# Substitutions in a nanobody designed against a WxL domain-containing protein

The target was a WxL domain-containing protein from Lapidilactobacillus, possibly represented by a single domain. The site consisted mainly of strands and their adjoining loops. All structures and binding outcomes described here came from prediction, and none was measured.

Target sequence: MKKSMSLLAVTLLAASTFALSTTTTKAATDDLNNESTANFTVSAKEDPDNPDPEDPDSGKLVLKSVPTFSAGTFVVSKVYNGFTNETLETSNNLEVADNRIKGSDWNLDLNMGSFQDESSNRLIGATLAFTAQHDLFGEKAVSVTDDGTDTVLNNAAVQHGNFILAINNPTLSMNANGSAIVADNSHYAASLDWTLSSGAPAAEEL

Starting nanobody (VHH) sequence: QVQLVESGGGLVQAEGSLRLSCLVSGDVFSTGALGWYRQAPGKQREFVARILYSGNIEYADSVRGRFTISKDNSKKTLYLQMGSLQPEDTAVYYCRLNNFGSYWGQGTQVTVSS

Structure prediction before any mutation:
Amino acid sequence: MKKSMSLLAVTLLAASTFALSTTTTKAATDDLNNESTANFTVSAKEDPDNPDPEDPDSGKLVLKSVPTFSAGTFVVSKVYNGFTNETLETSNNLEVADNRIKGSDWNLDLNMGSFQDESSNRLIGATLAFTAQHDLFGEKAVSVTDDGTDTVLNNAAVQHGNFILAINNPTLSMNANGSAIVADNSHYAASLDWTLSSGAPAAEEL
Amino acid sequence: QVQLVESGGGLVQAEGSLRLSCLVSGDVFSTGALGWYRQAPGKQREFVARILYSGNIEYADSVRGRFTISKDNSKKTLYLQMGSLQPEDTAVYYCRLNNFGSYWGQGTQVTVSS
Repeated sequence: MKKSMSLLAVTLLAASTFALSTTTTKAATDDLNNESTANFTVSAKEDPDNPDPEDPDSGKLVLKSVPTFSAGTFVVSKVYNGFTNETLETSNNLEVADNRIKGSDWNLDLNMGSFQDESSNRLIGATLAFTAQHDLFGEKAVSVTDDGTDTVLNNAAVQHGNFILAINNPTLSMNANGSAIVADNSHYAASLDWTLSSGAPAAEEL
Repeated sequence: QVQLVESGGGLVQAEGSLRLSCLVSGDVFSTGALGWYRQAPGKQREFVARILYSGNIEYADSVRGRFTISKDNSKKTLYLQMGSLQPEDTAVYYCRLNNFGSYWGQGTQVTVSS
């Protein structure tokens, strides 16, 4: 058995680049005036010899957390007849960290499986919808059907830093499942696979 | 279909001024962050200024106090007023709309002679 359920794809830090930078300021020196410098060095990755805590995300592109969506209890008639836009509760943040030196554009994709109970009885025709929002990126309506994929963010230009994307108005809709075998107190879940990918160079035009 | 079309670039002498415009089509003007970026020869594209989705404005340190970003919602146009131009400001200037997709204009050349 090899069901690989990946909550994230993480680009490992490929290479450390140590930028040695000396800021040189030209200035006049005389009996009453003198100059000095202040400087520091930037490391792409954590220094294993550093005794102090540091940002574990330094030098990396990381999908730090993904949300879980929960609905309450539905009466069985909703399952048989279908429903639209039932409100979900969200837990955990959707957080991306891009602390690479340079780096390429990246995308965030979401795939949803089908809803299944503990006995693998399926419900068909689910749609998860929400609006992703961040001040740097605006708003995006996301709508993912069961066994489908949608793109949450196409980031064409690199913007470094940590980002928490707001998840607004999450809803679940479901087509009628009038032939479903539903036991009292059934629990249905669908897998959500979030994929953060770093852009490959564009295919060469021939 | 979304298009961003820049205009207003050209040749200007040091200490001069230019105003760049970016017309956004496709009824998406208010859907995201709007900004200006630039790419000098041999350099990577860099951030210049943007109006965030909230309306907050950010500037790169290199242009703060010299450049002013603004927009006109009725004309669907983003502006960059560039003052006190220096040769180091020579670049292709790009307009960008980011609304969880990323849209770029074709760029407009700004050349500042000494």

Residues were numbered sequentially along each chain, not by an antibody scheme. Initially, the nanobody's first binding loop (CDR1) met target Glu139, CDR2 gathered around target Asp135, and CDR3 lay against target Phe137 and neighbouring strand residues. Each mutant was made from, and compared with, the best design so far.

1. The CDR3 substitution p.Gly101Asp gave a predicted gain in binding. Glycine had only grazed target Asn154, whereas aspartate rested against target Lys140 and formed a salt bridge with it. This charge pairing probably explained the gain, and Asp101 was carried forward.

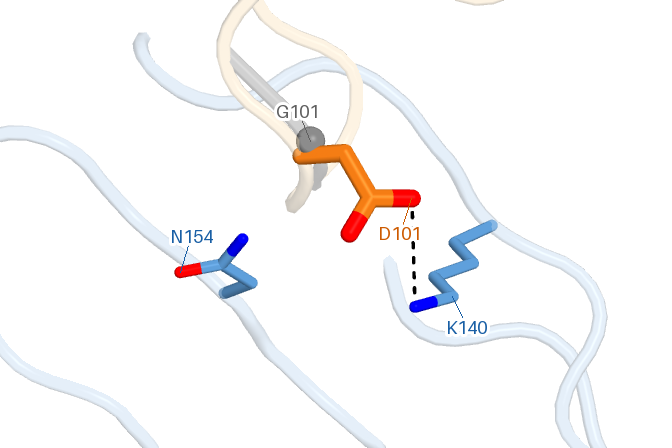
Binder p.Gly101Asp near target Lys140 and Asn154, with old side chains gray, new ones orange and target residues blue in all close-ups. These views use one predicted model apiece and draw its polar contacts as dashes; only those that persist from model to model count as bonds in the text.

2. With p.Asn99Asp and p.Asp101Asn in CDR3, computed binding went down sharply. Asn99 had shared a backbone hydrogen bond with target Phe137, and Asp101 had paired with target Lys140. The mutant could not be placed reliably. Neutral asparagine cannot form the salt bridge, but the new charge at position 99 may also have contributed.

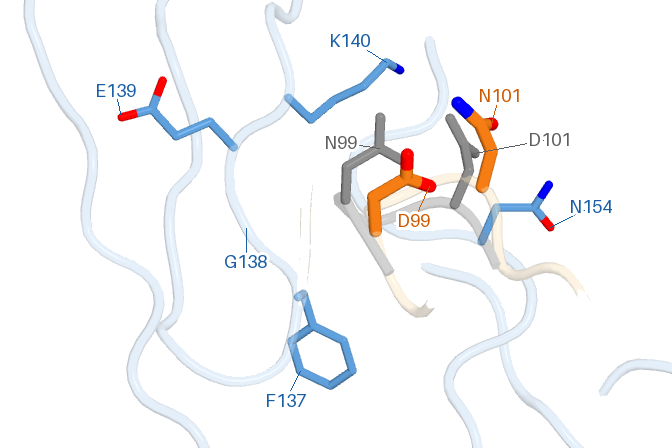
Binder p.Asn99Asp and p.Asp101Asn with target Phe137, Lys140 and Asn154.

3. Combining p.Gly32Pro in CDR1 with p.Tyr53Trp in CDR2 caused a large predicted loss. Gly32 had brushed target Gly138, while Tyr53 had lain against target Gln133 and Gly138 and hydrogen-bonded to target Asp135 and Glu139. No dependable complex emerged. Proline's restricted backbone, tryptophan's bulk or both could have disturbed the fit.

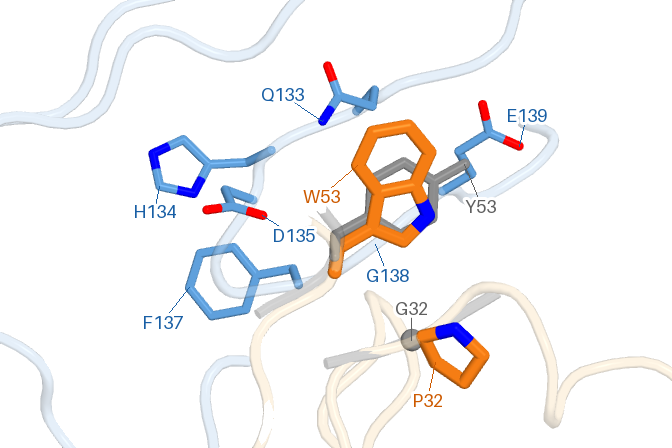
Binder p.Gly32Pro and p.Tyr53Trp with target Gln133, Asp135, Gly138 and Glu139.

4. The CDR2 mutant p.Leu52Ile was far less likely to bind, by the model. Leu52 had packed against target Asp135 and Leu136, and the mutant's position on the target was uncertain. Isoleucine is similar in size and hydrophobicity but branches nearer the backbone, suggesting that shape mattered here.

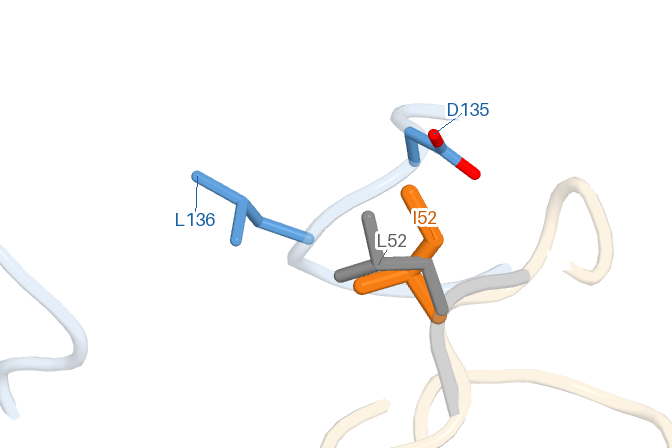
Binder p.Leu52Ile, overlaid on the earlier design's pose, beside target Asp135 and Leu136.

5. On its own, p.Gly32Glu in CDR1 produced a large predicted loss. Glycine had made only glancing contact with target Gly138, and the mutant had no trustworthy bound arrangement. A long acidic side chain may have lacked room or been repelled by nearby target Glu139.

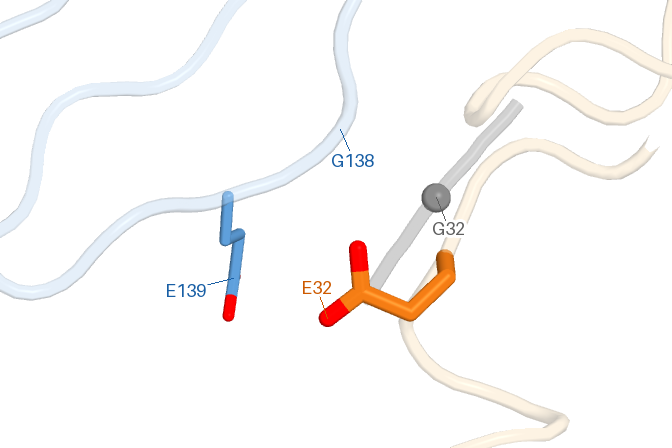
Binder p.Gly32Glu beside target Gly138 and Glu139.

6. After p.Leu52Arg in CDR2 and p.Phe100His in CDR3, computed binding fell steeply. Leu52 had rested on target Asp135 and Leu136, and Phe100 had covered a patch including target Ala132, Phe137, Leu153 and Leu165. The new contacts could not be established. Both replacements were more polar and may have suited these surfaces poorly, but their effects were not separated.

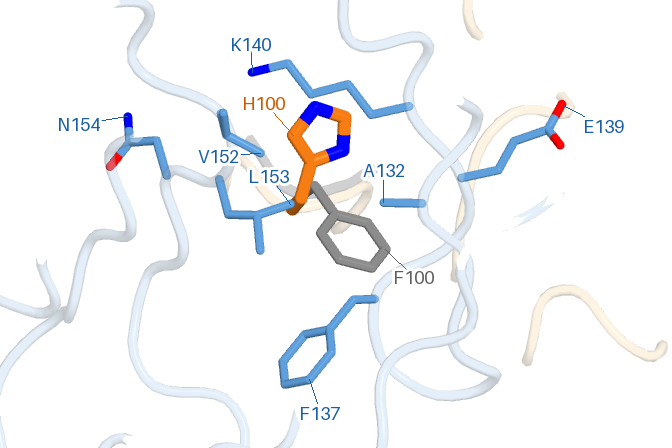
Binder p.Phe100His, overlaid on the earlier design's pose, among target Ala132, Phe137 and Leu153.

7. Together, p.Thr31Arg in CDR1 and p.Asn98Ile in CDR3 made the nanobody more likely to bind, by the model. Arg31 kept threonine's backbone hydrogen bond to target Glu139 and also leaned against that acidic residue. Ile98 retained the contact with target Phe137 and reached target Val158. Binder Arg96 gained a hydrogen bond to the backbone of target Ala157, while binder Asn99 lost its bond to target Phe137. Charge complementarity or added hydrophobic packing could have helped, and both substitutions were kept.

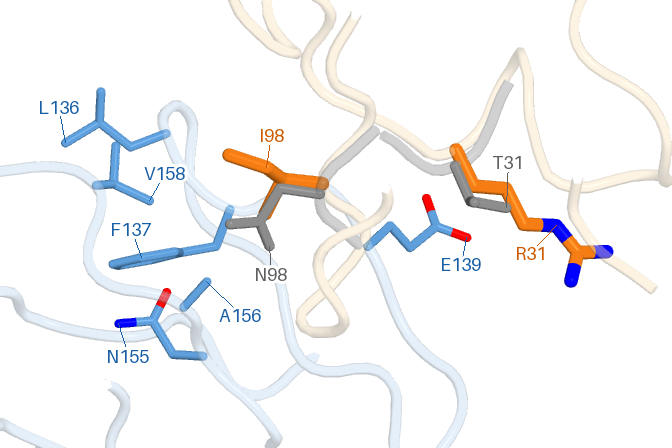
Binder p.Thr31Arg and p.Asn98Ile with target Phe137, Glu139 and Val158.

8. In CDR2, p.Ser54Asn led to a large predicted loss. Serine had hydrogen-bonded to target Asp135 through both its backbone and its hydroxyl. The mutant found no convincing placement, perhaps because the longer amide could not reproduce that compact geometry.

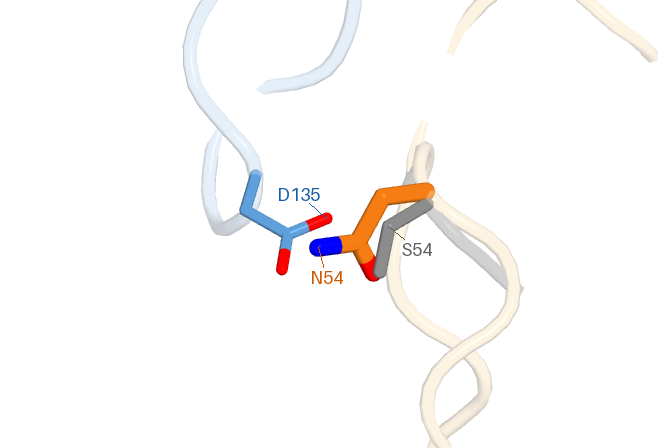
Binder p.Ser54Asn, overlaid on the earlier design's pose, beside target Asp135.

9. With p.Glu58Asp in CDR2, computed binding went up. Neither residue touched the target consistently. Binder Ile98 gained packing against target Ala156, but the contacts did not explain how the shorter side chain helped. Asp58 joined the best design so far.

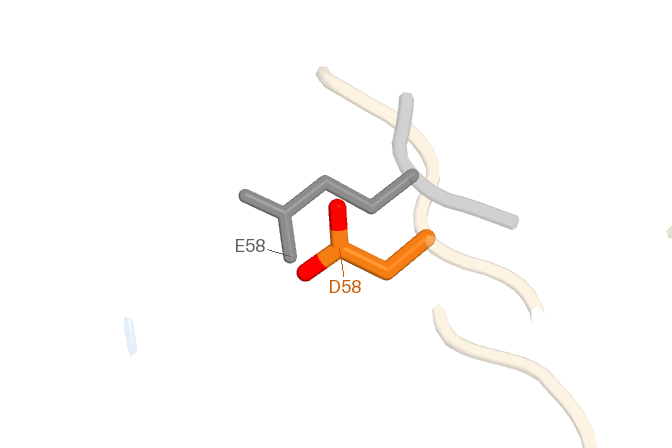
Binder p.Glu58Asp, with no target residue close enough to draw.

10. The pair p.Tyr53Leu in CDR2 and p.Phe100Leu in CDR3 left computed binding about unchanged. Leu53 kept the backbone hydrogen bonds to target Asp135 but lost contact with target Glu139. Leu100 still touched target Ala132, Phe137 and Leu153, though no longer Val152 or Leu165, and one backbone bond moved from target Asn154 to Asn155. Binder Arg96, Ile98 and Ser102 also gave up contacts. Leucine apparently preserved enough hydrophobic packing at both positions, but the pair was not adopted.

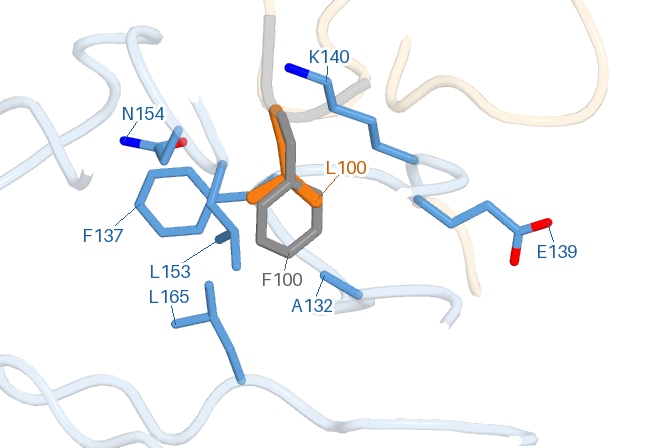
Binder p.Phe100Leu among target Ala132, Phe137, Leu153 and Leu165.

11. The CDR3 mutant p.Ile98Glu was less likely to bind, by the model. Isoleucine had touched target Phe137, Ala156 and Val158, of which glutamate kept only Phe137. Contacts of binder Arg96 and Ser102 shifted as well. A carboxylate was probably a poor match for this nonpolar surface.

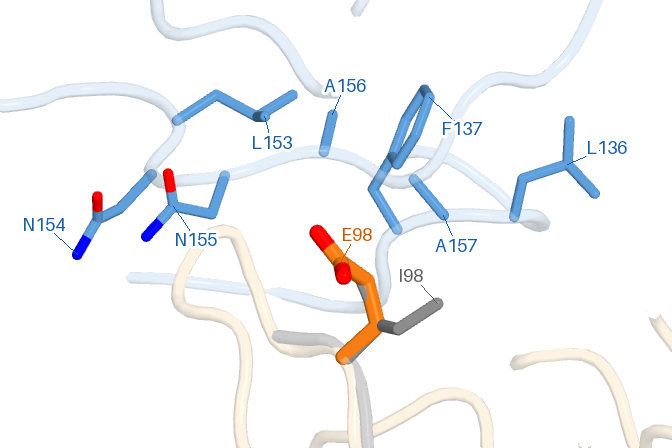
Binder p.Ile98Glu near target Leu136, Phe137 and Ala156.

12. Introducing p.Ser102Met in CDR3 brought a large predicted loss. Serine had hydrogen-bonded to the backbone of target Asn154 and Asn155 and touched target Ala156, whereas methionine merely lay against Asn155 and Ala156. Binder Arg96 also lost its bonds to target Asn155 and Ala157, and binder Ile98 its contact with Ala156. Exchanging a small hydroxyl side chain for a long nonpolar one appeared to disrupt the local hydrogen-bond network.

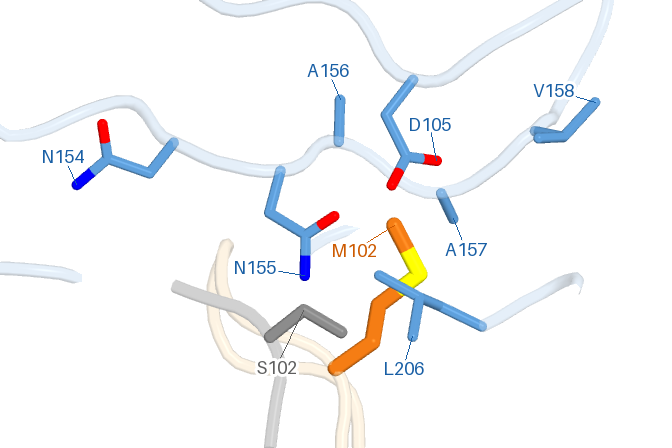
Binder p.Ser102Met beside target Asn154, Asn155, Ala156 and Ala157.

13. When p.Arg31Tyr in CDR1 accompanied p.Phe100Tyr in CDR3, computed binding dropped greatly. Arg31 had bonded to the backbone of target Glu139, and Phe100 had occupied the hydrophobic patch. The mutant complex was too uncertain to interpret. Burying a hydroxyl at position 100 or losing the charge at position 31 might have been responsible.

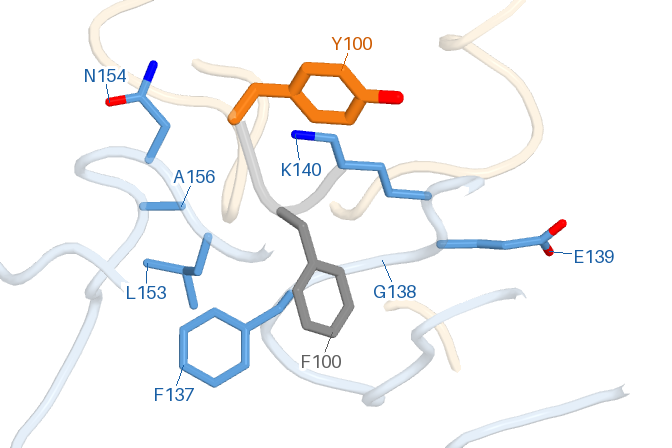
Binder p.Phe100Tyr, overlaid on the earlier design's pose, near target Phe137, Lys140 and Leu153.

14. The CDR3 double mutant carrying p.Ile98Met and p.Phe100Ile was much less likely to bind, by the model. Both original residues had pressed against target Phe137 and nearby nonpolar residues, and no reliable binding mode was obtained for their replacements. Hydrophobicity alone therefore seemed insufficient, although neither substitution could be singled out.

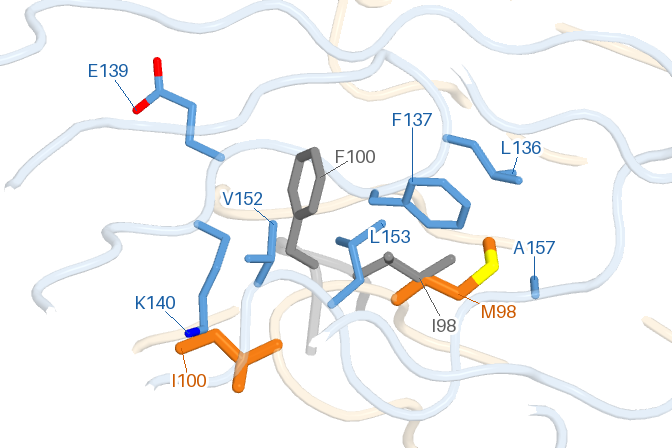
Binder p.Ile98Met and p.Phe100Ile with target Leu136, Phe137, Val152 and Leu153.

15. In CDR1, p.Arg31Asn resulted in a large predicted loss. The bond between the backbones of Arg31 and target Glu139 gave way to one from the asparagine side chain, with packing against target Gly138 and Glu139. Binder Ala33 and Asp101 gained contacts with target Leu136 and Asn154, respectively. However, binder Arg96 lost its bonds to target Asn155 and Ala157, and binder Ile98 left target Ala156. Those losses, or the missing positive charge near Glu139, may have outweighed the additions.

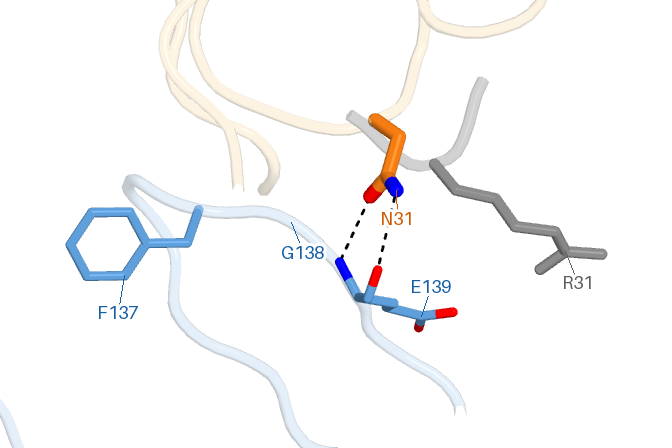
Binder p.Arg31Asn beside target Phe137, Gly138 and Glu139.

16. The CDR2 substitution p.Ser54Arg sent computed binding far down. Serine had hydrogen-bonded to target Asp135, whereas the arginine mutant could not be positioned with confidence. Although its charge complemented aspartate, arginine may have been too large, as asparagine may have been earlier.

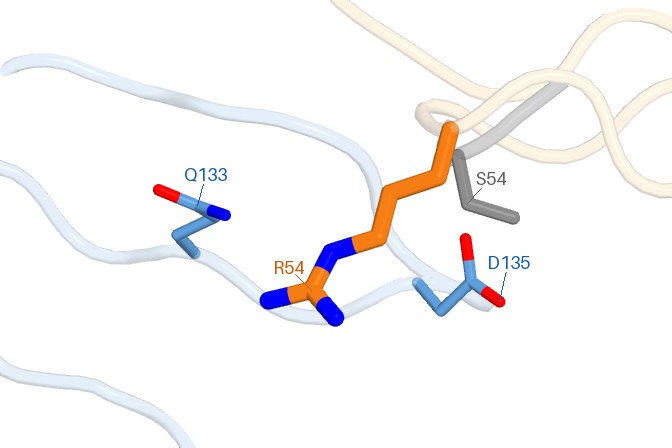
Binder p.Ser54Arg, overlaid on the earlier design's pose, near target Gln133 and Asp135.

17. Pairing p.Gly32Asp in CDR1 with p.Phe100Asn in CDR3 gave a large predicted loss. Gly32 had sat close to target Gly138 and Phe100 on the hydrophobic patch, while the mutant's contacts remained unresolved. Aspartate may have acted as glutamate did at position 32, and small, polar asparagine may have covered the patch poorly.

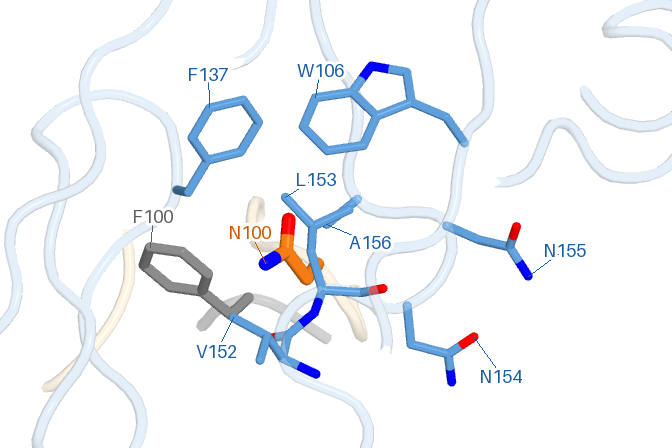
Binder p.Phe100Asn among target Trp106, Phe137, Val152 and Leu153.

The best design overall was mutant 9, which carried p.Thr31Arg, p.Glu58Asp, p.Asn98Ile and p.Gly101Asp. It showed a large predicted gain over the starting nanobody, and its interface was modelled with confidence.

Final sequence: QVQLVESGGGLVQAEGSLRLSCLVSGDVFSRGALGWYRQAPGKQREFVARILYSGNIDYADSVRGRFTISKDNSKKTLYLQMGSLQPEDTAVYYCRLINFDSYWGQGTQVTVSS

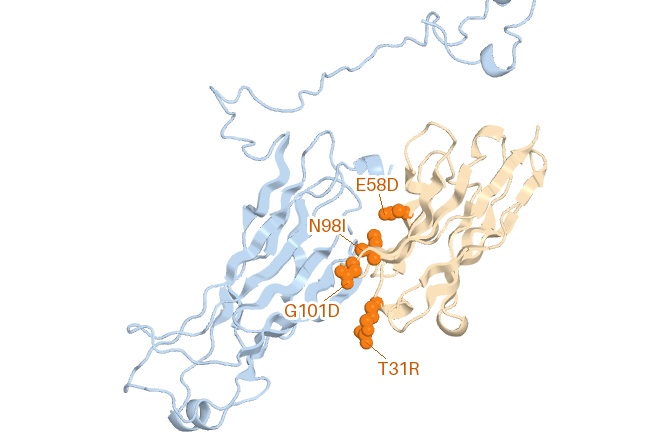
The whole final complex, with the target pale blue, the binder pale orange and side chains differing from the start as orange spheres.

Against this target, the predictions favored a hydrophobic CDR3 centre, with binder Ile98 and Phe100 around target Phe137. Polar contacts bordered it: acidic Asp101 paired with target Lys140, while Arg96 and the small Ser102 bonded to the target backbone between Asn154 and Ala157. In CDR2, they favored Leu52, Tyr53 and a compact Ser54 around target Asp135, although leucines at binder positions 53 and 100 were tolerated together. In CDR1, they preferred arginine to asparagine at position 31 and glycine at position 32. Binder Asp58 was favored for reasons that remained unclear.

The predictions argued against glutamate at binder positions 32 and 98, isoleucine at 52, and the larger side chains tried at 54 and 102. Histidine, tyrosine, isoleucine and asparagine at position 100 also warranted caution, though each was tested only alongside another substitution.